Our target is a nuclear transport factor 2 family protein from Actinomycetes: MPIAMDPRPLTPGERAVINLILANEFPGAAELRTQVGFARVVAQWAADSASVDLEVLEGAPRSPAAAGVIPVDATVVDESGSLFGEILLWATDGYLSAIEYAWYGDEPPSALPDIGLISTEARA

We start from this minibinder: MTVREQLEEALEEFLRDLGLEDFPEVREELRSRLERKLARGLPAEQIKRNFDHEKDSALRLAAQVAAQ

Every structure and binding effect we will discuss is predicted by computation, and none is measured.

Let's begin with N50M and E54N, in the binder's third helix. Asn50 rests against target Tyr104, and Glu54 sits near the similarly charged target Glu100. Introducing the pair sharply lowers predicted affinity. Met50 still meets Tyr104 and the charge repulsion is gone, but binder His53 loses a hydrogen bond to target Trp103. That disturbance may outweigh the relief, and the starting design remains the parent sequence.

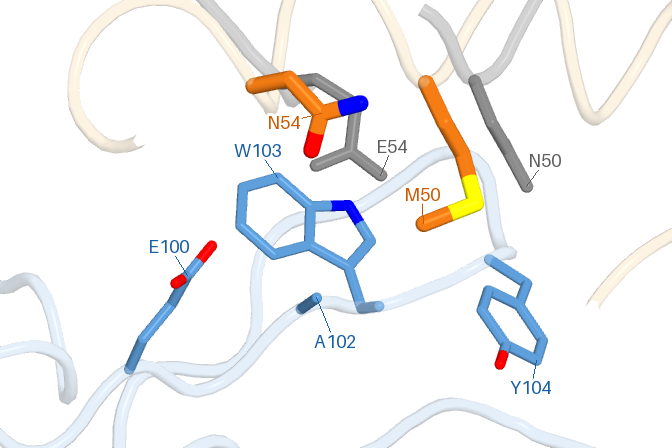
N50M and E54N, with old side chains in gray, new ones in orange, and target Glu100, Ala102, Trp103 and Tyr104 in blue. Throughout, dashed lines are the polar contacts of just the one model drawn; the text follows the consensus of the predictions, so the two can differ.

Next come K37Y and Q46I. Lys37, in the binder's second helix, lies against target Tyr104, while Gln46, in the third, hydrogen-bonds to that tyrosine's backbone. For this variant, predicted binding is lower. Tyr37 keeps the packing and bonds to target Glu86, but Ile46 only grazes Tyr104. The cost may lie with isoleucine, whose side chain cannot hydrogen-bond.

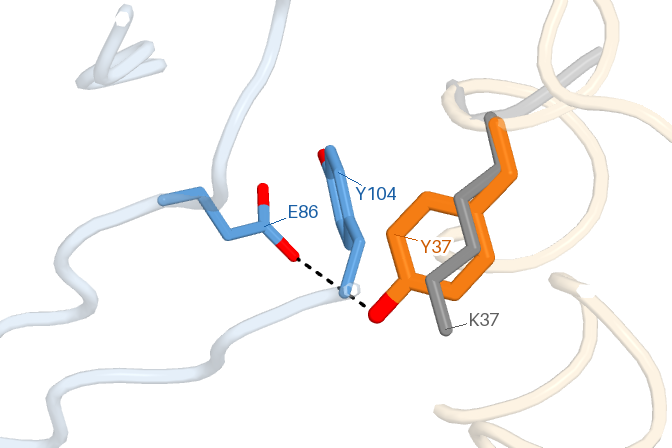
K37Y beside target Glu86 and Tyr104.

Now consider H53F and Q64S, in the third helix. Binder His53 and Gln64 each combine packing with hydrogen bonding, to target Trp103 and Thr92 respectively. On this prediction, the substitutions would leave binding about the same. The binder shifts, and Phe53 settles against target Ala46, Trp103 and Pro108, while Ser64 makes little contact. New nonpolar packing may offset the lost bonds. We keep the parent sequence.

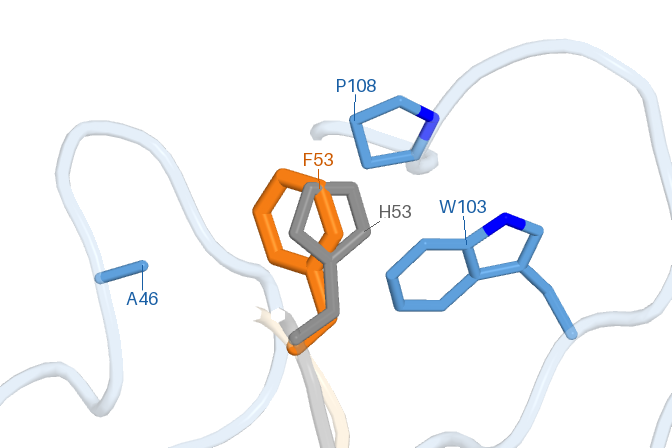
H53F with target Ala46, Trp103 and Pro108, the old binder overlaid on the new pose.

What about R36K and R60M? Binder Arg36 forms salt bridges with target Asp73 and Glu86, and binder Arg60 lies on target Trp45 while pairing with target Asp53. With both substitutions in place, the modelled binder plausibly binds far worse. Lys36 keeps its bridges, though neighbouring Arg40 loses its own to Glu86. Met60 touches target Trp45, Trp90 and Ala98, but that packing may be a poor replacement for charge pairing.

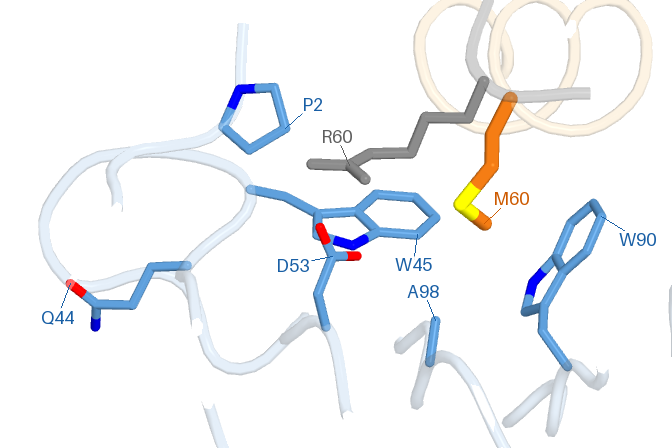
R60M among target Trp45, Asp53, Trp90 and Ala98.

We turn to L42R and Q64V. Leu42, in the loop between the binder's second and third helices, nestles against target Leu83 and Tyr104; binder Gln64 bonds to target Thr92. Introducing these substitutions greatly lowers computed affinity. Arg42 gains a bond to the Tyr104 backbone but leaves Leu83, and Val64 touches Thr92 without bonding. Either loss could matter.

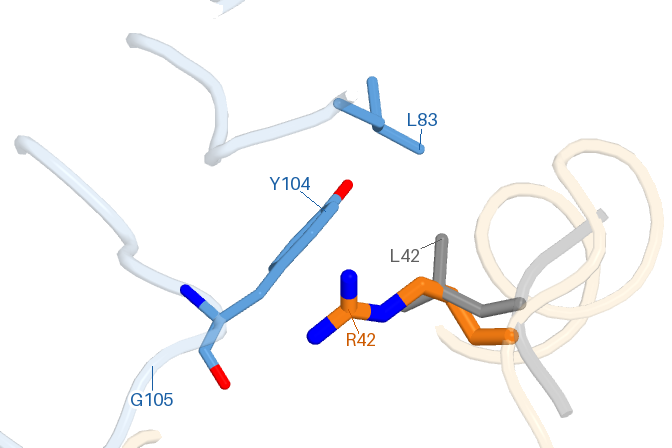
L42R beside target Leu83, Tyr104 and Gly105.

H53I and E54N change the histidine that bonds to target Trp103 and the glutamate near target Glu100. For this pair, predicted binding is lower. Ile53 leans on target Ala102 and Trp103, and Asn54 has no lasting contact. Isoleucine perhaps makes up for the missing hydrogen bonds less well than the larger phenylalanine does.

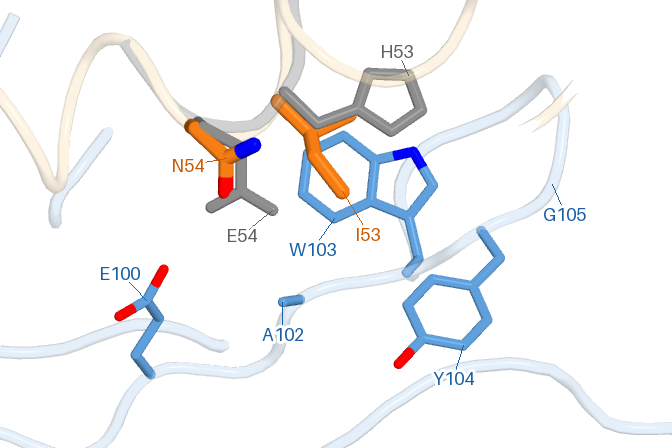
H53I and E54N with target Glu100, Ala102 and Trp103.

Take E29I and Q46R. Glu29, in the binder's second helix, touches target Val69, and binder Gln46 holds the backbone of target Tyr104. On this prediction, the pair would weaken binding. Arg46 pairs with target Asp106, while Ile29 just brushes target Trp90. The binder also moves, losing hydrogen bonds from its Arg40 and His53, which may cost more than the new salt bridge returns.

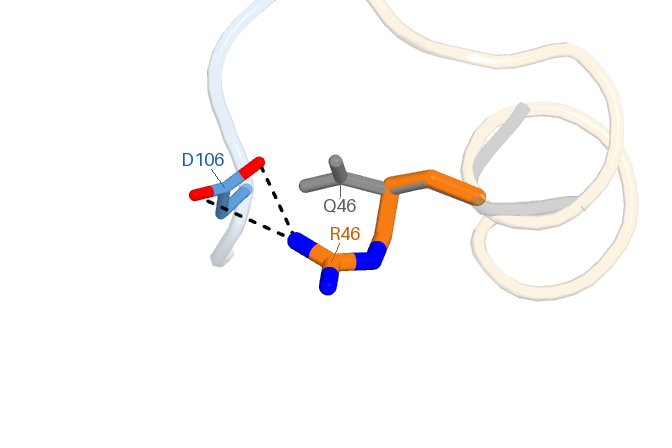
Q46R and target Asp106, with the old binder overlaid on the new pose.

Now R49K and D56H, both in the third helix. Binder Arg49 has no consistent partner, and binder Asp56 lies against target Trp45. With these in place, the modelled binder plausibly binds better. Lys49 stays free, while His56 touches both Trp45 and target Pro2. A largely neutral ring may suit that nonpolar patch better than a carboxylate, though we cannot separate the two substitutions. Both carry forward into the parent sequence.

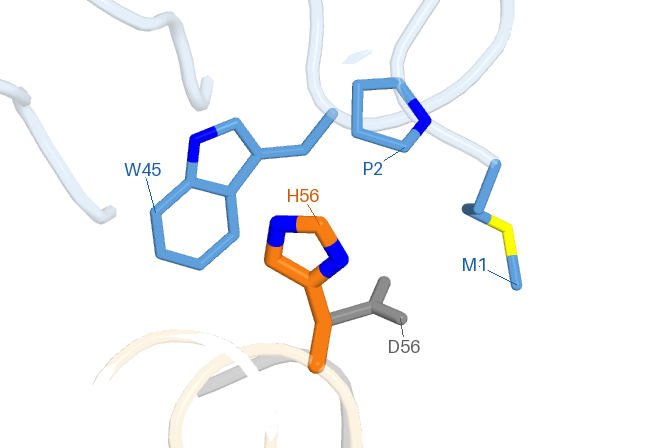
D56H beside target Met1, Pro2 and Trp45.

Q46W and N50F put aromatic rings in place of two binder amides that contact target Tyr104. Introducing them lowers predicted affinity dramatically. Both rings meet Tyr104, and Trp46 also reaches target Gly105. However, binder Arg33 and Arg36 lose their salt bridges to target Glu100 and Glu86, suggesting that bulk here unsettles charge pairs elsewhere.

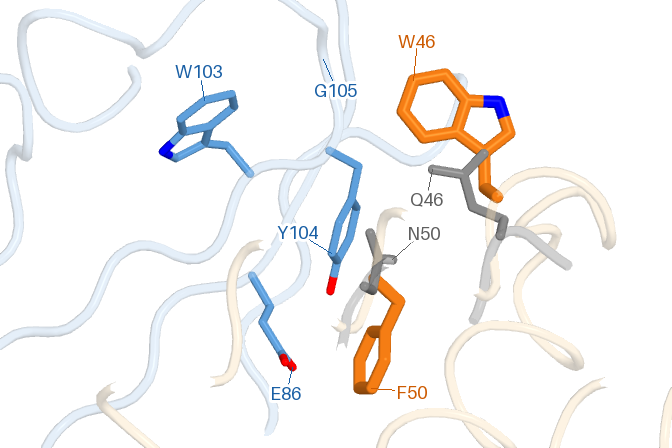
Q46W and N50F with target Glu86, Trp103, Tyr104 and Gly105.

K37E and S57D add acids where binder Lys37 touches target Tyr104 and binder Ser57, in the third helix, hydrogen-bonds to target Glu100. For this variant, predicted binding is far lower. No reliable bound arrangement emerges, so we have no new contacts to read. Repulsion is a reasonable guess, since target Glu86 and Glu100 already make this surface acidic.

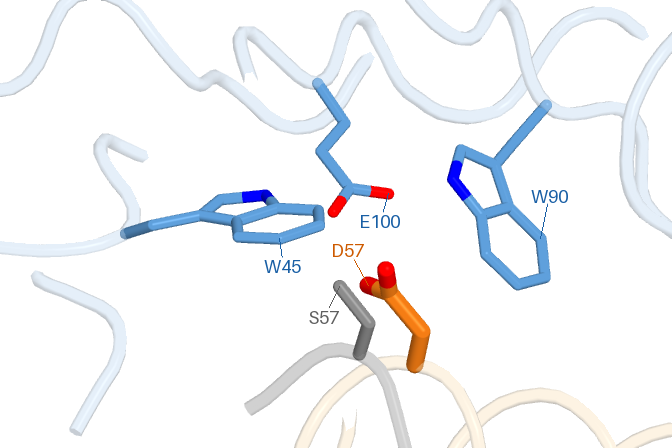
S57D with target Trp45, Trp90 and Glu100.

Next are R36W and H56K. Binder Arg36 pairs with target Asp73 and Glu86, and binder His56 covers target Pro2 and Trp45. On this prediction, the substitutions would make binding much weaker. Trp36 lies on target Thr75, Leu83 and Tyr104, while binder Arg40 loses hold of Thr75. Lys56 bonds to the Trp45 backbone but leaves Pro2. The tryptophan may both sacrifice salt bridges and crowd its neighbour.

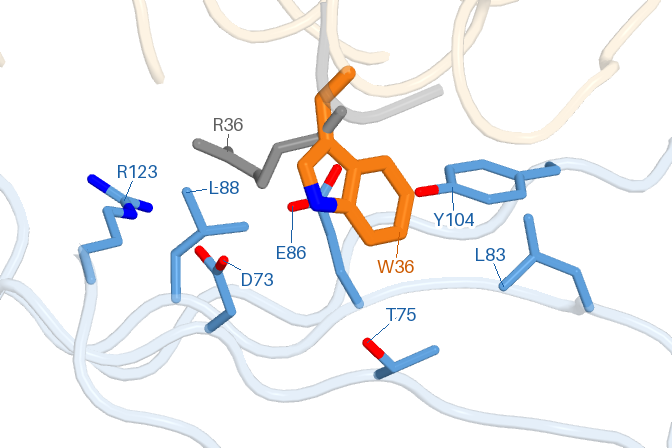
R36W among target Asp73, Thr75, Leu83, Glu86 and Tyr104.

Consider L42E and R60P. Binder Leu42 sits on target Leu83 and Tyr104, while binder Arg60 engages target Trp45, Asp53 and Ser97. With this pair, the binder is expected to bind far worse, and it cannot be placed with any certainty. Plausibly, glutamate is unwelcome on the hydrophobic patch, and proline distorts the third helix while removing arginine's contacts.

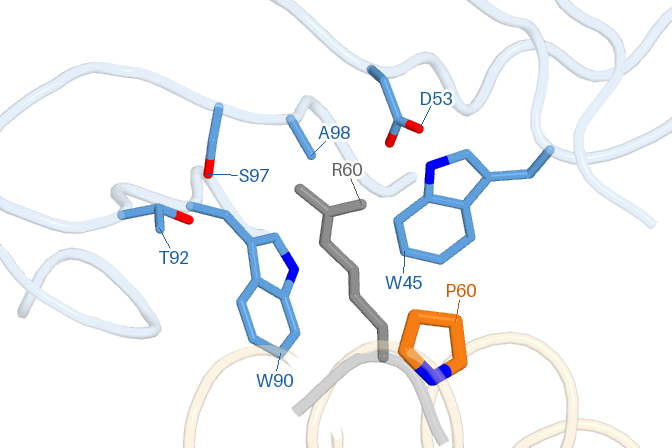
R60P overlaid on the earlier design's pose, near target Trp45, Asp53 and Ser97.

N50D and H56Q alter the asparagine beside target Tyr104 and the histidine on target Pro2 and Trp45. Introducing them cuts computed affinity steeply. Asp50 gains a bond to the backbone of target Gly105, but binder Gln46 and His53 each lose a hydrogen bond, and Gln56 keeps only Trp45. Disturbed bonding and reduced packing could both contribute.

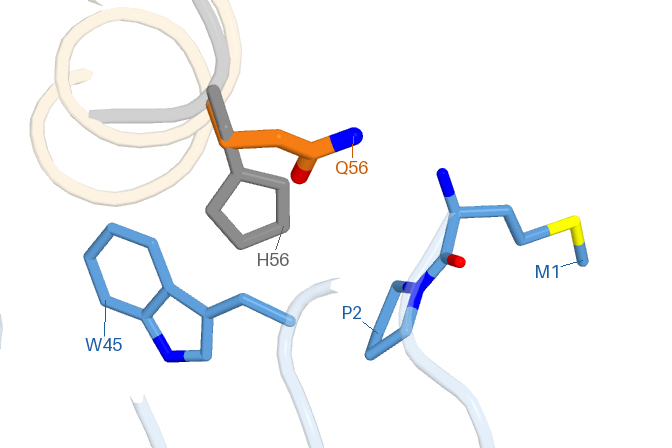
H56Q beside target Met1, Pro2 and Trp45.

Now R33M and R60L. Arg33, in the binder's second helix, lies across target Leu88 and pairs with target Glu100, much as binder Arg60 does with target Trp45 and Asp53. For these substitutions, predicted binding is much lower. The complex has no dependable geometry, perhaps because nonpolar side chains cannot supply the salt bridges that position the two helices.

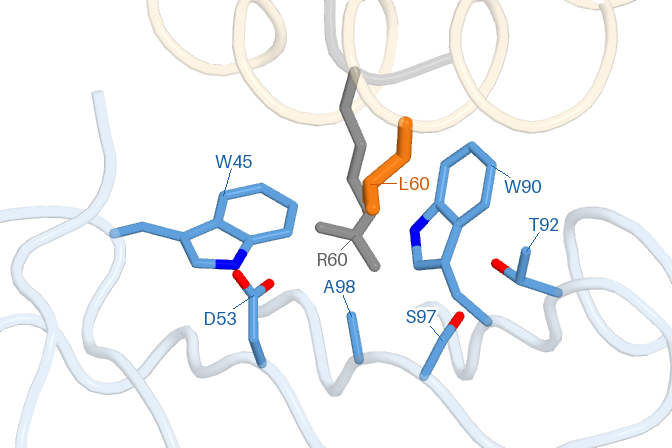
R60L with target Trp45, Asp53, Trp90 and Ser97.

With L42V and Q46E, we revisit the leucine on target Leu83 and Tyr104 and the glutamine bonded to that tyrosine's backbone. On this prediction, binding would be far weaker. Val42 retains only Tyr104, which Glu46 scarcely reaches. Valine may be too short to span the patch, and glutamate lacks glutamine's hydrogen-bond donor.

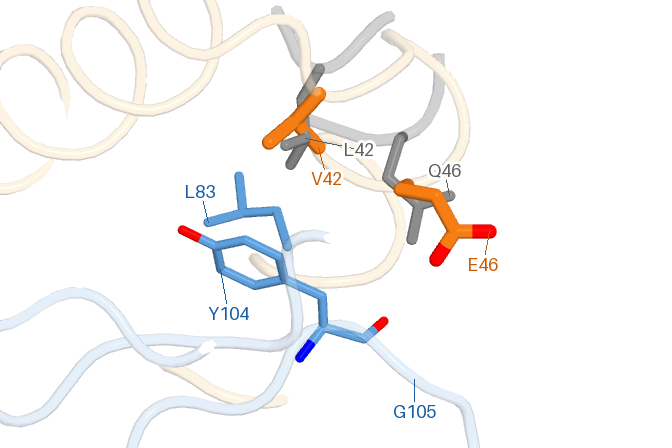
L42V and Q46E beside target Leu83, Tyr104 and Gly105.

K37Q and H53N bring amides to the binder positions touching target Tyr104 and Trp103, respectively. With both in place, the modelled binder plausibly binds better. Gln37 stays against Tyr104, and Asn53 bonds to the backbones of Trp103 and target Gly105. Binder Asn50 also bonds to Gly105, although binder Gln46 loses its backbone bond and binder Arg36 its bridge to target Asp73. The new backbone network may explain the gain, but neither substitution is tested alone. Both join the parent sequence.

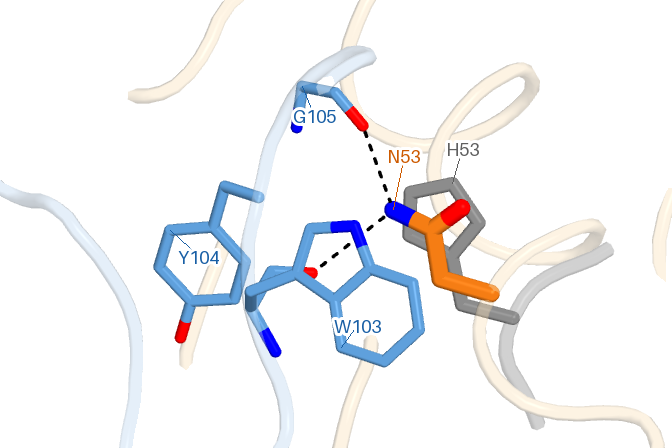
H53N with target Trp103, Tyr104 and Gly105.

Next, L7A and N50S. Leu7, in the binder's first helix, makes no regular target contact, whereas binder Asn50 now engages target Tyr104 and Gly105. Introducing the pair sharply reduces predicted affinity. Neither new residue holds on to the target. Serine probably falls short of asparagine's partners, and alanine might loosen the binder's own fold.

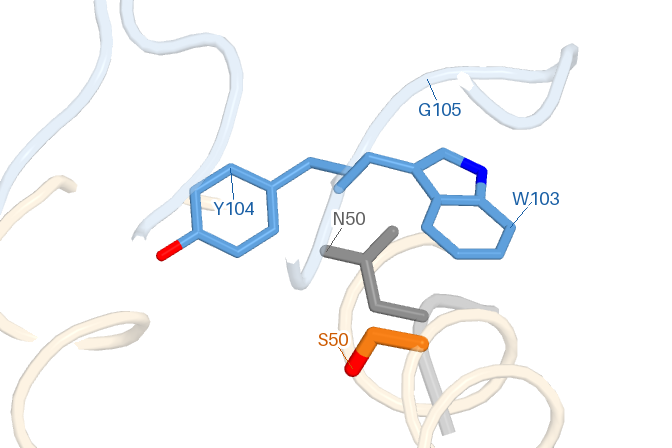
N50S beside target Trp103, Tyr104 and Gly105.

L42V and R60G replace the leucine spanning target Leu83 and Tyr104 and the arginine meeting target Trp45, Asp53 and Ser97. For this variant, computed binding is far lower. Val42 now keeps only Leu83, and Gly60 merely skims target Pro2 and Trp45. The lost contacts are a likely cause, and glycine may also destabilize the helix.

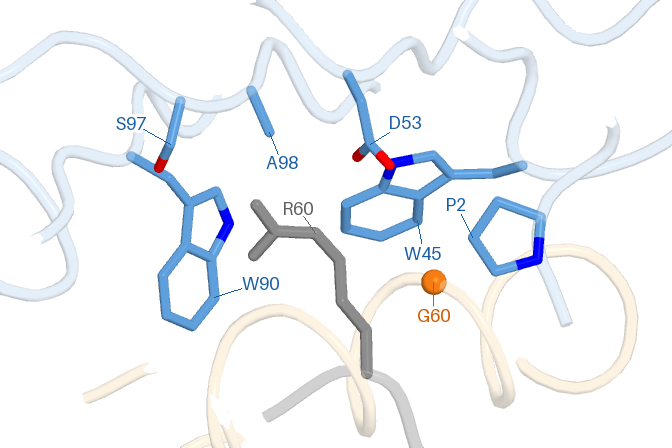
R60G with target Pro2, Trp45, Asp53 and Ser97.

Q37K and Q64E restore the lysine beside target Tyr104 and put a charge where glutamine bonds to target Thr92. On this prediction, they would make binding weaker. Lys37 still touches Tyr104, but Glu64 hardly meets Thr92. Losing that hydrogen bond may matter when no new packing compensates, though the returning lysine could share responsibility.

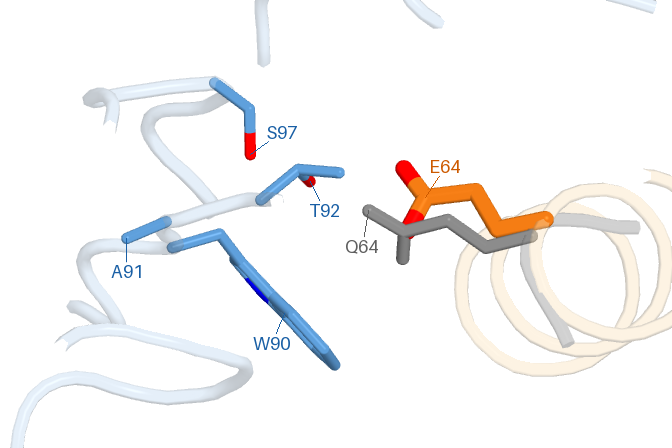
Q64E near target Trp90, Ala91, Thr92 and Ser97.

Our best design therefore carries K37Q, R49K, H53N and D56H. It is predicted to bind far better than the start, with a confidently modelled interface, and this is its sequence: MTVREQLEEALEEFLRDLGLEDFPEVREELRSRLERQLARGLPAEQIKKNFDNEKHSALRLAAQVAAQ

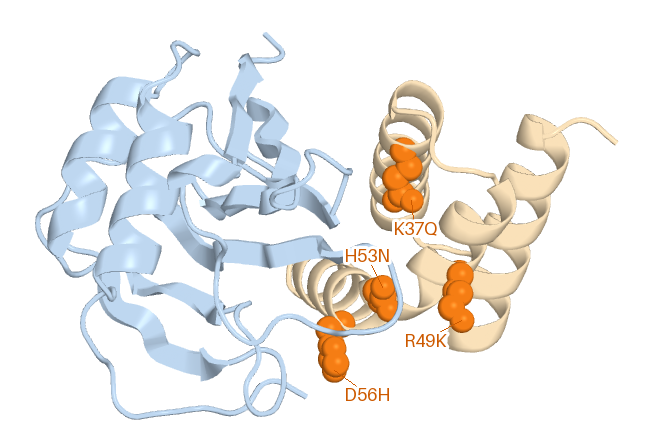
The whole final complex, with the target pale blue, the binder pale orange and the substituted side chains as orange spheres.

So what does this target want? The predictions favor arginines at binder positions 33, 36 and 60, pairing with Glu100, Glu86 and Asp53 on the target's strands. They favor leucine at 42, long enough to span target Leu83 and Tyr104. They also favor neutral polar groups on the binder: Asn50 and Asn53 along the target backbone from Trp103 to Gly105, Gln37 against target Tyr104, Ser57 at target Glu100 and Gln64 at target Thr92.

Binder Arg40, on target Thr75 and Leu83, and binder Leu61, on target Trp90, also line the interface, though we never vary them. Binder Lys49 and His56 are favored as a pair, with the caveat that in the final complex Lys49 reaches target Asp106 and His56 is no longer a steady contact.

Because every substitution comes with a partner, advice about single positions remains an inference. Taken together, the predictions argue against adding acids opposite this acidic surface, trading salt bridges for hydrophobic packing, crowding positions 46 and 50 with aromatic rings, and putting proline or glycine at position 60.